# Editing a nanobody against CsbD

Our target is general stress protein CsbD from Chryseobacterium, possibly just one domain of it: METNHNRPRIPFKITGDWKTQSKQLKEKFSVLTDWDLLFTEGKERELIEKVGNRLRKNREEVIDLLKYMNLSSI

Our starting binder is this nanobody: QVQLQESGGGLVQAGGSLRLSCAASEHAIRYLPLGWFRQAPGKEREFVAAISASGGRTYYADSVKGRFTISRDNAKRTQYLQMSSLKPEDTAVYYCAAQLPGLFSSRRESYLYWGQGTQVTVSS

Modelled complex:
């Protein structure tokens, strides 16, 4: 039985201004390329895989990172 | 931008208990692993404890295992360090810290956001 009550089972969607969020990601992680961050709406899985491969993060860590960047915007 | 603020420090007798709190300015904190570090006079800042974003994993320095408990309440944007069986060697400034999501780290260089610190003094 899974006990992670802080991780509801809903599809991850990128919301907000991806151009701004992707720029912030590149500033924090210089290894990311524009190709890693290419995103088309509906292709969240592919983006998550590319970022995770580049940063050596699993899916959950990438999703947490993206959610953090979205909520912490000024 | 996340800001962290510790509270709950003070003077306590050896063998006593103290609970530190760390409040965050933004709900985005819920996605970040959190930790506590401490720095005694003349020593380098050292790792004390850490907790995953979900709260499901915790890590402790050997010197505090069994005596300290880290926890978090994401609804309140707060993490806690419950300290018991305190020793004079625990005297230090305690810092709350946060890292970006990723491989868990006990290294201070992995933490981006830091509080101002709260003094804990344990007298014999």
């Amino acid at each position: 039985m899974e006990t992670n009550h802080n991780r509801p089972r809903i599809p991850f969607k990128i919301t907000g201004d991806w151009k701004t969020q992707s720029k912030q990601l590149k500033e924090k992680f210089s290894v990311l390329t524009d190709w890693d961050l290419l995103f088309t709406e509906g292709k969240e899985r592919e983006l998550i895989e590319k970022v995770g491969n580049r940063l050596r993060k699993n899916r959950e860590e990438v999703i947490d990172l993206l959610k953090y960047m979205n909520l912490s915007s000024i | 931008q996340v800001q962290l603020q510790e509270s709950g420090g003070g003077l306590v007798q050896a063998g006593g208990s103290l609970r530190l709190s760390c409040a965050a300015s933004e709900h985005a904190i819920r996605y970040l692993p959190l930790g506590w570090f401490r720095q005694a006079p003349g020593k380098e800042r050292e790792f004390v404890a850490a907790i995953s974003a979900s709260g499901g994993r915790t890590y402790y320095a050997d010197s505090v295992k069994g005596r300290f408990t880290i926890s978090r309440d994401n609804a309140k944007r707060t993490q806690y360090l419950q300290m018991s069986s305190l020793k004079p060697e625990d005297t230090a400034v305690y810092y709350c810290a946060a890292q970006l999501p990723g491989l868990f780290s006990s290294r201070r260089e992995s933490y981006l956001y830091w509080g101002q610190g709260t003094q804990v003094t344990v007298s014999s």

The site is largely helical. The target's Tyr68 sits at its center, surrounded by the nanobody's framework Val2, Ala28, Tyr31 and Leu32 from CDR1, and Leu100 and Tyr113 from CDR3. Beside it, the nanobody's Pro101 rests on the target's Glu61, Asp64 and Leu65.

All structures and binding effects here are computed, not measured. Numbering runs sequentially along each chain, without an antibody scheme. Each step edits the template, the best nanobody so far.

## Glu26 to Ile, Tyr31 to Phe, Gly102 to Lys

These edits are expected to weaken binding sharply, so the template stays. Tyr31 lies against the target's Asp64, Lys67, Tyr68 and Leu71, while Glu26 and Gly102 only graze the site. Phenylalanine keeps the ring without its hydroxyl, but the variant has no reliable pose to show which edit matters.

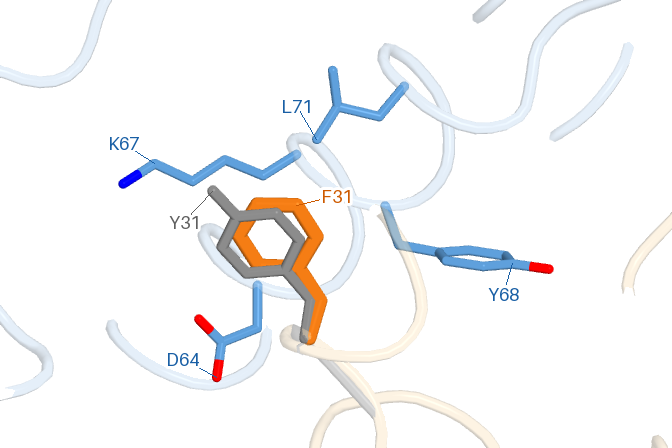
Tyr31 to Phe, laid onto the template's pose near target Asp64, Lys67, Tyr68 and Leu71, with the old side chain gray, the new orange and target residues blue. These views use one predicted model apiece and draw its polar contacts as dashes; the discussion ignores those that don't recur across predictions.

## Tyr31 to Arg, Tyr113 to Arg

Here we model two arginines, and they appear to impair binding severely. Both tyrosines pack against the target's Tyr68, and Tyr113 also hydrogen-bonds to it. Flexible, charged chains probably replace those rings poorly, though the variant cannot be placed with confidence.

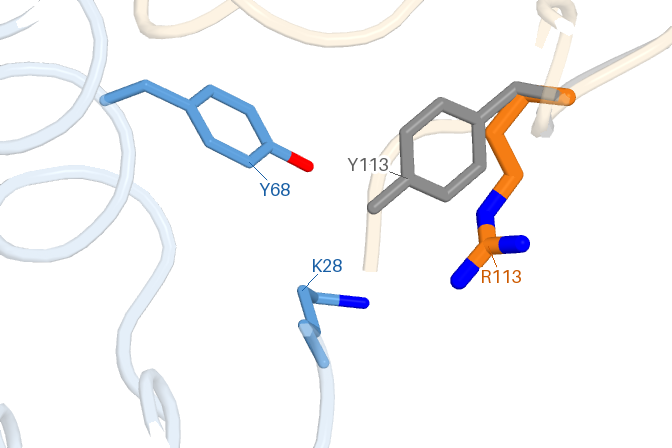
Tyr113 to Arg, overlaid on the template's pose, with target Lys28 and Tyr68.

## Ala28 to Thr, Ile29 to Val, Leu103 to Phe

For this variant, the predicted result is a large loss against the template. Ile29 makes no lasting contact, and Leu103 just brushes the target's Glu61. Ala28, however, nestles against the target's Tyr68, Leu71 and Ser72, where branched threonine may not fit. No dependable pose emerges.

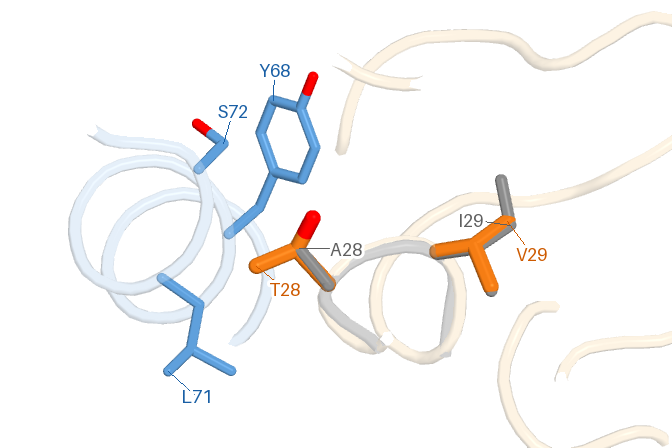
Ala28 to Thr and Ile29 to Val, overlaid on the template's pose, with target Tyr68, Leu71 and Ser72.

## Ala28 to Leu, Pro101 to Phe

This pair is expected to bind far more weakly, and its placement is uncertain. Pro101 packs on the target's helix and hydrogen-bonds through its backbone to the target's Lys57. Phenylalanine removes proline's backbone constraint, and both edits add bulk where the fit may already be snug.

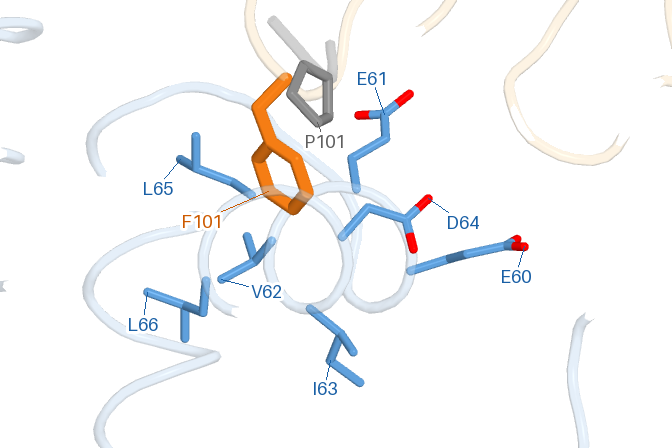
Pro101 to Phe, overlaid on the template's pose, with target Glu61, Asp64, Leu65 and their neighbors.

## Gly102 to Arg, Tyr113 to Phe

Modeled together, these appear to damage binding badly, leaving no trustworthy pose. Phenylalanine lacks the hydroxyl that probably makes Tyr113's hydrogen bond to the target's Tyr68. Arginine, meanwhile, may crowd the loop where Gly102 skims the target's Lys57 and Glu61.

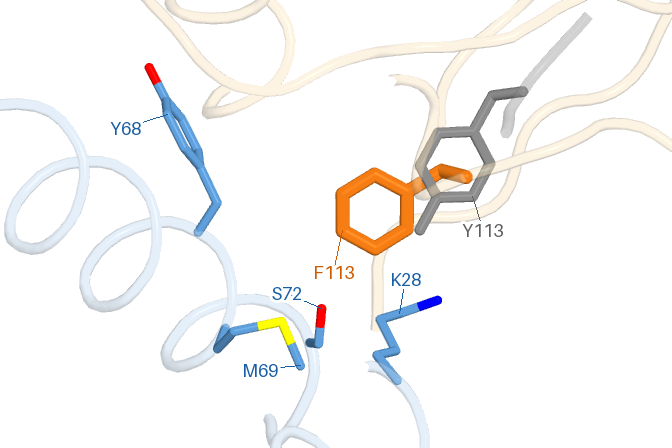
Tyr113 to Phe, with target Lys28, Tyr68, Met69 and Ser72.

## Ala53 to Ser, Leu103 to His

The predicted result here is a gain, and this becomes the template. In CDR2, Ala53 only grazes the target's Asp64, whereas serine hydrogen-bonds to it. His103 exchanges leucine's faint contact with the target's Glu61 for a hydrogen bond to the backbone of the target's Arg56. The nanobody's Tyr31 loses its packing on the target's Leu71, but the two polar contacts plausibly outweigh that.

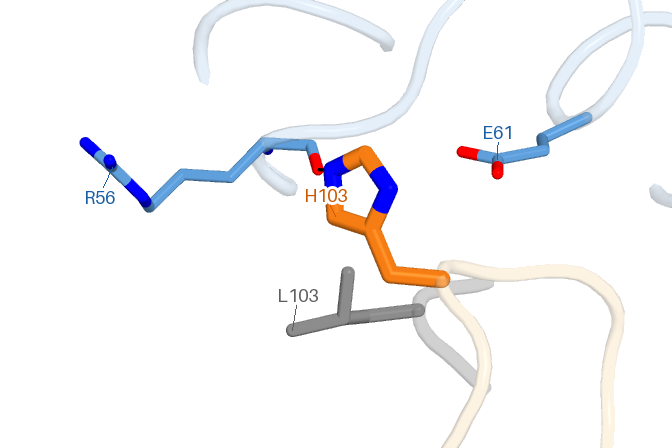
Leu103 to His, with target Arg56 and Glu61.

## Ala28 to Gln, Pro101 to Lys

These edits are expected to weaken binding greatly, with no convincing pose. Lysine might seem suited to the target's acidic Glu61 and Asp64, but Pro101 also covers the target's hydrophobic Leu65. With both polar and nonpolar replacements faring badly at this pair of positions, compact shape may be what counts.

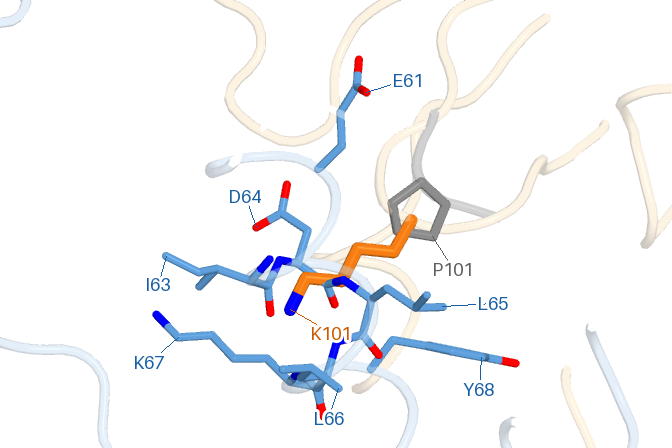
Pro101 to Lys, overlaid on the template's pose, with target Glu61, Asp64, Leu65 and Tyr68.

## Glu26 to Thr, Leu32 to Arg

In the model, this pair appears to impair binding severely, and the pose becomes unreliable. In the current template, Glu26 hydrogen-bonds to the target's Ser73, which shorter threonine may not reach. Arginine brings a charge where Leu32 packs on the target's Tyr68.

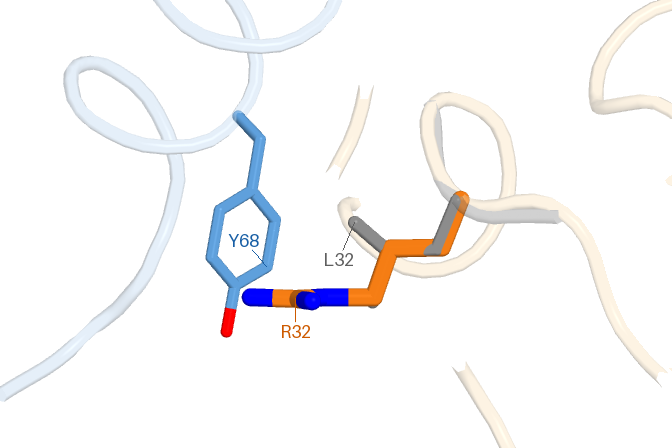
Leu32 to Arg, overlaid on the template's pose, with target Tyr68.

## His27 to Asn, Tyr31 to Ser

Here we get a steep predicted loss relative to the template. His27 rests on the target's Leu71, and Tyr31 spans the target's Asp64, Lys67 and Tyr68. Both edits remove a ring and probably its packing surface, although no clear pose confirms this.

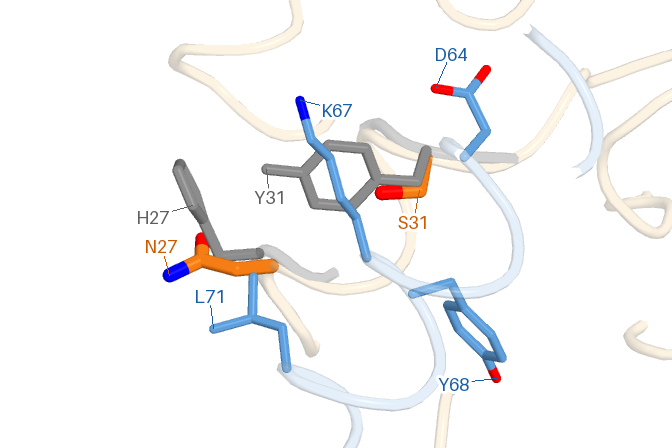
Tyr31 to Ser and His27 to Asn, overlaid on the template's pose, with target Asp64, Lys67, Tyr68 and Leu71.

## Leu32 to Val, Gly102 to Glu

This combination is expected to bind much less well, and it finds no settled position. Valine may fall short of the target's Tyr68, which Leu32 reaches. Glutamate adds a side chain near the target's Lys57 and Glu61, where glycine has none.

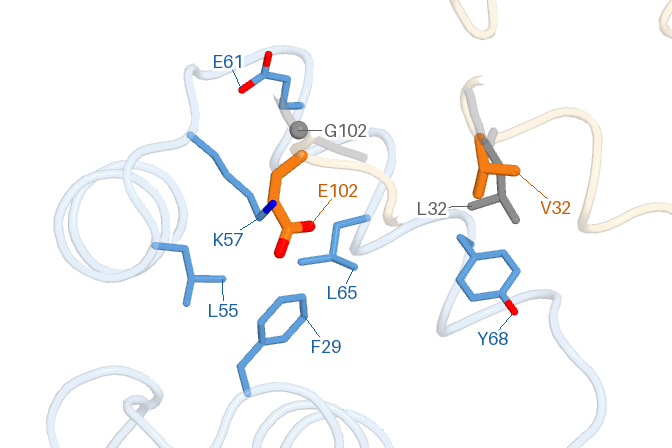
Gly102 to Glu and Leu32 to Val, overlaid on the template's pose, with target Lys57, Glu61, Leu65 and Tyr68.

## Leu32 to Tyr, Gly102 to Asp

When we model these two, binding appears heavily impaired and the pose is doubtful. Tyrosine may be too large for Leu32's place against the target's Tyr68. Variants with either charge at 102 have now lost, hinting that glycine's size or backbone freedom matters.

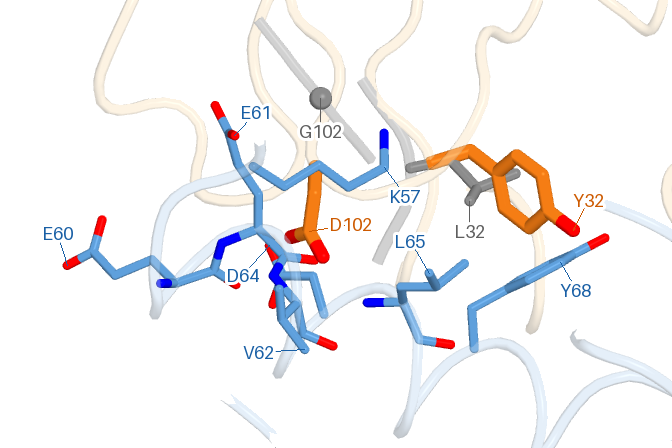
Gly102 to Asp and Leu32 to Tyr, overlaid on the template's pose, with target Lys57, Glu61, Asp64 and Tyr68.

## Leu100 to Met, Leu112 to Glu

For this variant, the prediction is a gain, and we carry both edits forward. Leu100 packs on the target's Phe29 and Tyr68; flexible methionine keeps Tyr68 and trades Phe29 for the target's Lys28. Leu112 has no stable contact, while glutamate forms a salt bridge with that same lysine. Engaging it from two positions may explain the gain, though we cannot divide the credit.

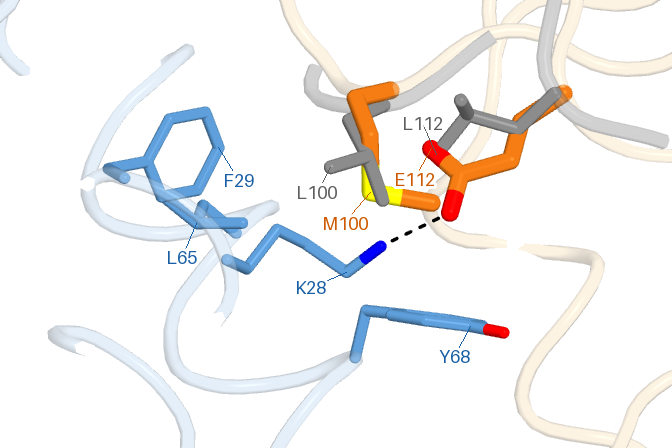
Leu100 to Met and Leu112 to Glu, with target Lys28, Phe29, Leu65 and Tyr68.

## Ala28 to Val, Gly102 to Arg

These edits are expected to weaken binding drastically, with no credible pose. Valine adds branching against the target's Tyr68, Leu71 and Ser72, and arginine adds length near the target's Lys57 and Glu61. Crowding at either spot could be responsible.

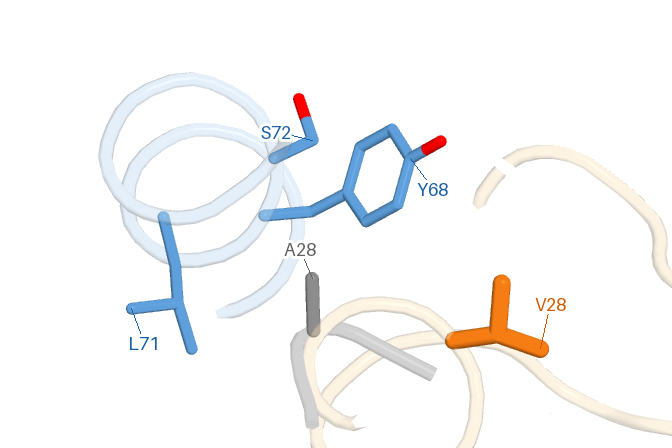
Ala28 to Val, overlaid on the template's pose, with target Tyr68, Leu71 and Ser72.

## Ser53 to Tyr, Pro101 to Phe, Glu112 to Asp

Modeled as a trio, these appear to impair binding greatly. Tyrosine is bulky for Ser53's spot by the target's Asp64, phenylalanine replaces the well-packed proline, and shorter aspartate may miss the target's Lys28. Without a firm pose, all three remain suspects.

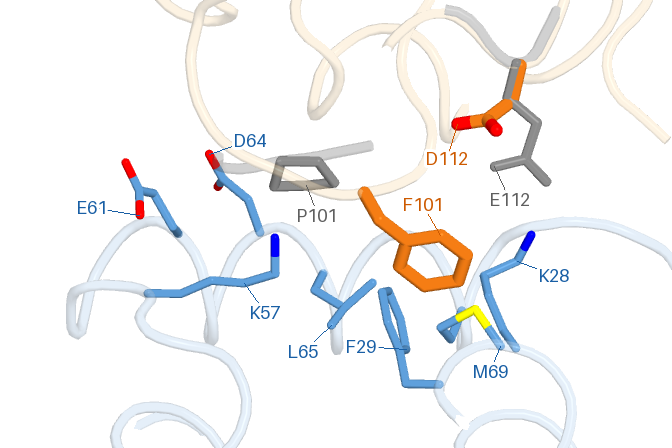
Pro101 to Phe and Glu112 to Asp, overlaid on the template's pose, with target Lys28, Lys57, Glu61, Asp64 and Leu65.

## Ala28 to Thr, Met100 to Phe

The computed result is a large loss against the template, with an uncertain pose. Met100 lies against the target's Lys28 and Tyr68, where a rigid ring may fit less readily. Threonine again enlarges the nanobody's position 28, so phenylalanine may not be at fault.

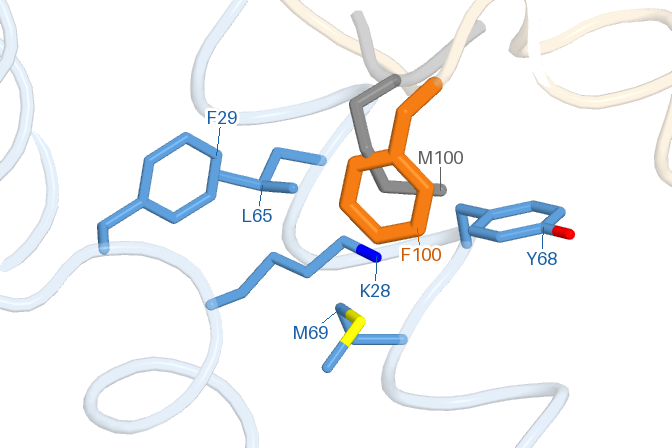
Met100 to Phe, with target Lys28, Phe29, Leu65 and Tyr68.

## Met100 to Gln, His103 to Val

This pair is expected to reduce binding sharply and cannot be positioned reliably. Glutamine resembles methionine in length but brings a polar amide toward the target's Tyr68. In this template, His103 hydrogen-bonds through its backbone to the target's Glu61, and branched valine might disturb that geometry.

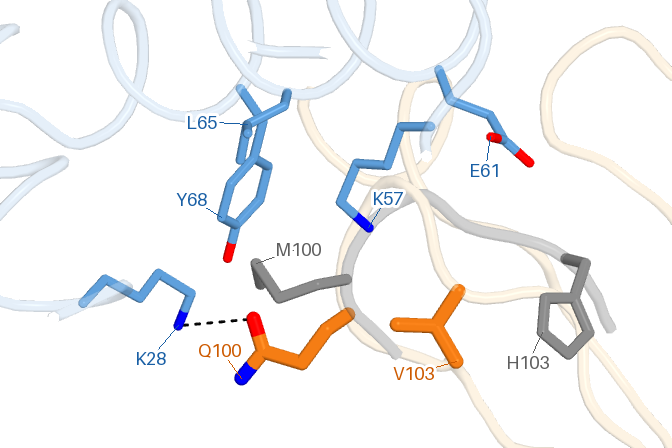
Met100 to Gln and His103 to Val, with target Lys28, Lys57, Glu61 and Tyr68.

## Leu32 to Trp, Pro101 to Tyr, Tyr113 to Trp

We model three larger aromatics, and they appear to impair binding severely, leaving the pose unresolved. Leu32 and Tyr113 already contact the target's Tyr68, and Pro101 sits on the same helix. Extra bulk plausibly overfills that space.

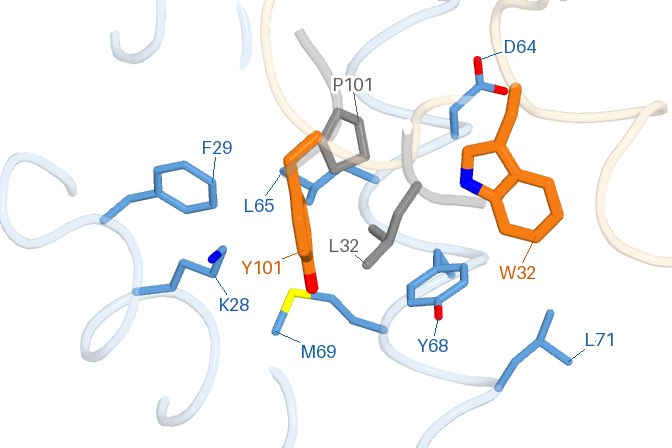
Pro101 to Tyr and Leu32 to Trp, with target Asp64, Leu65, Tyr68 and Leu71.

## Gln99 to Lys, His103 to Lys, Phe104 to Leu

Here the predicted result is a gain, giving a new template. Positions 99 and 104 have no steady target contact before or after, and Lys103 keeps the backbone hydrogen bond to the target's Glu61. The contacts do not explain the improvement, though added positive charge might suit this acidic patch.

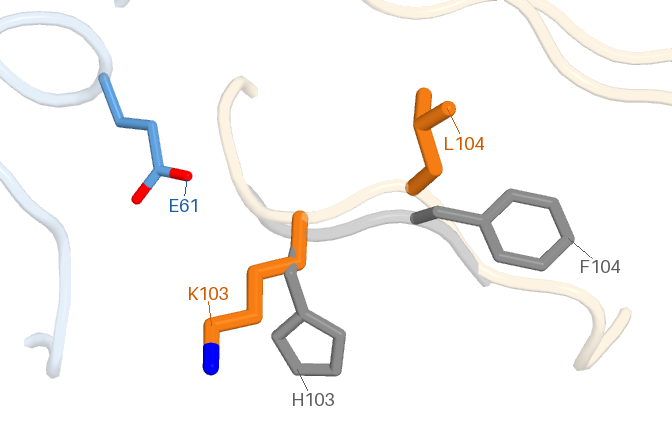
His103 to Lys and Phe104 to Leu, with target Glu61.

## What this target wants

The best design overall carries Ser53, Lys99, Met100, Lys103, Leu104 and Glu112: QVQLQESGGGLVQAGGSLRLSCAASEHAIRYLPLGWFRQAPGKEREFVAAISSSGGRTYYADSVKGRFTISRDNAKRTQYLQMSSLKPEDTAVYYCAAKMPGKLSSRRESYEYWGQGTQVTVSS

It is predicted to bind far better than the start, with a moderately confident interface.

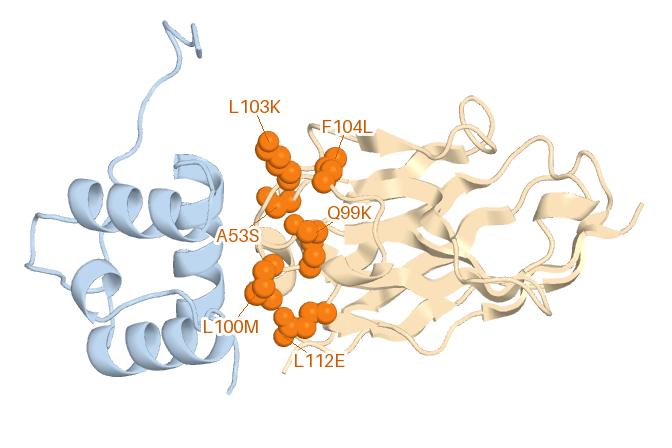
The whole final complex, with the target pale blue, the nanobody pale orange and side chains differing from the start as orange spheres.

Because edits always come in groups, our lessons about single positions are inferences. The predictions favor preserving the nanobody's cluster around the target's Tyr68: Val2, small Ala28, aromatic Tyr31, medium-sized Leu32 and hydrogen-bonding Tyr113. They favor a flexible nonpolar chain at 100, where methionine ends up touching the target's Lys28, Phe29 and Tyr68, followed by compact Pro101 and Gly102.

Around that core, they favor polar partners: Glu26 for the target's Ser73, Ser53 for its Asp64, Glu112 for its Lys28, and histidine or lysine at 103 near its Glu61. They disfavor enlarging the nanobody's positions 28, 101 and 102, or replacing Tyr31, Leu32 and Tyr113. The predicted gains come from keeping that packing and adding polar groups at its edges.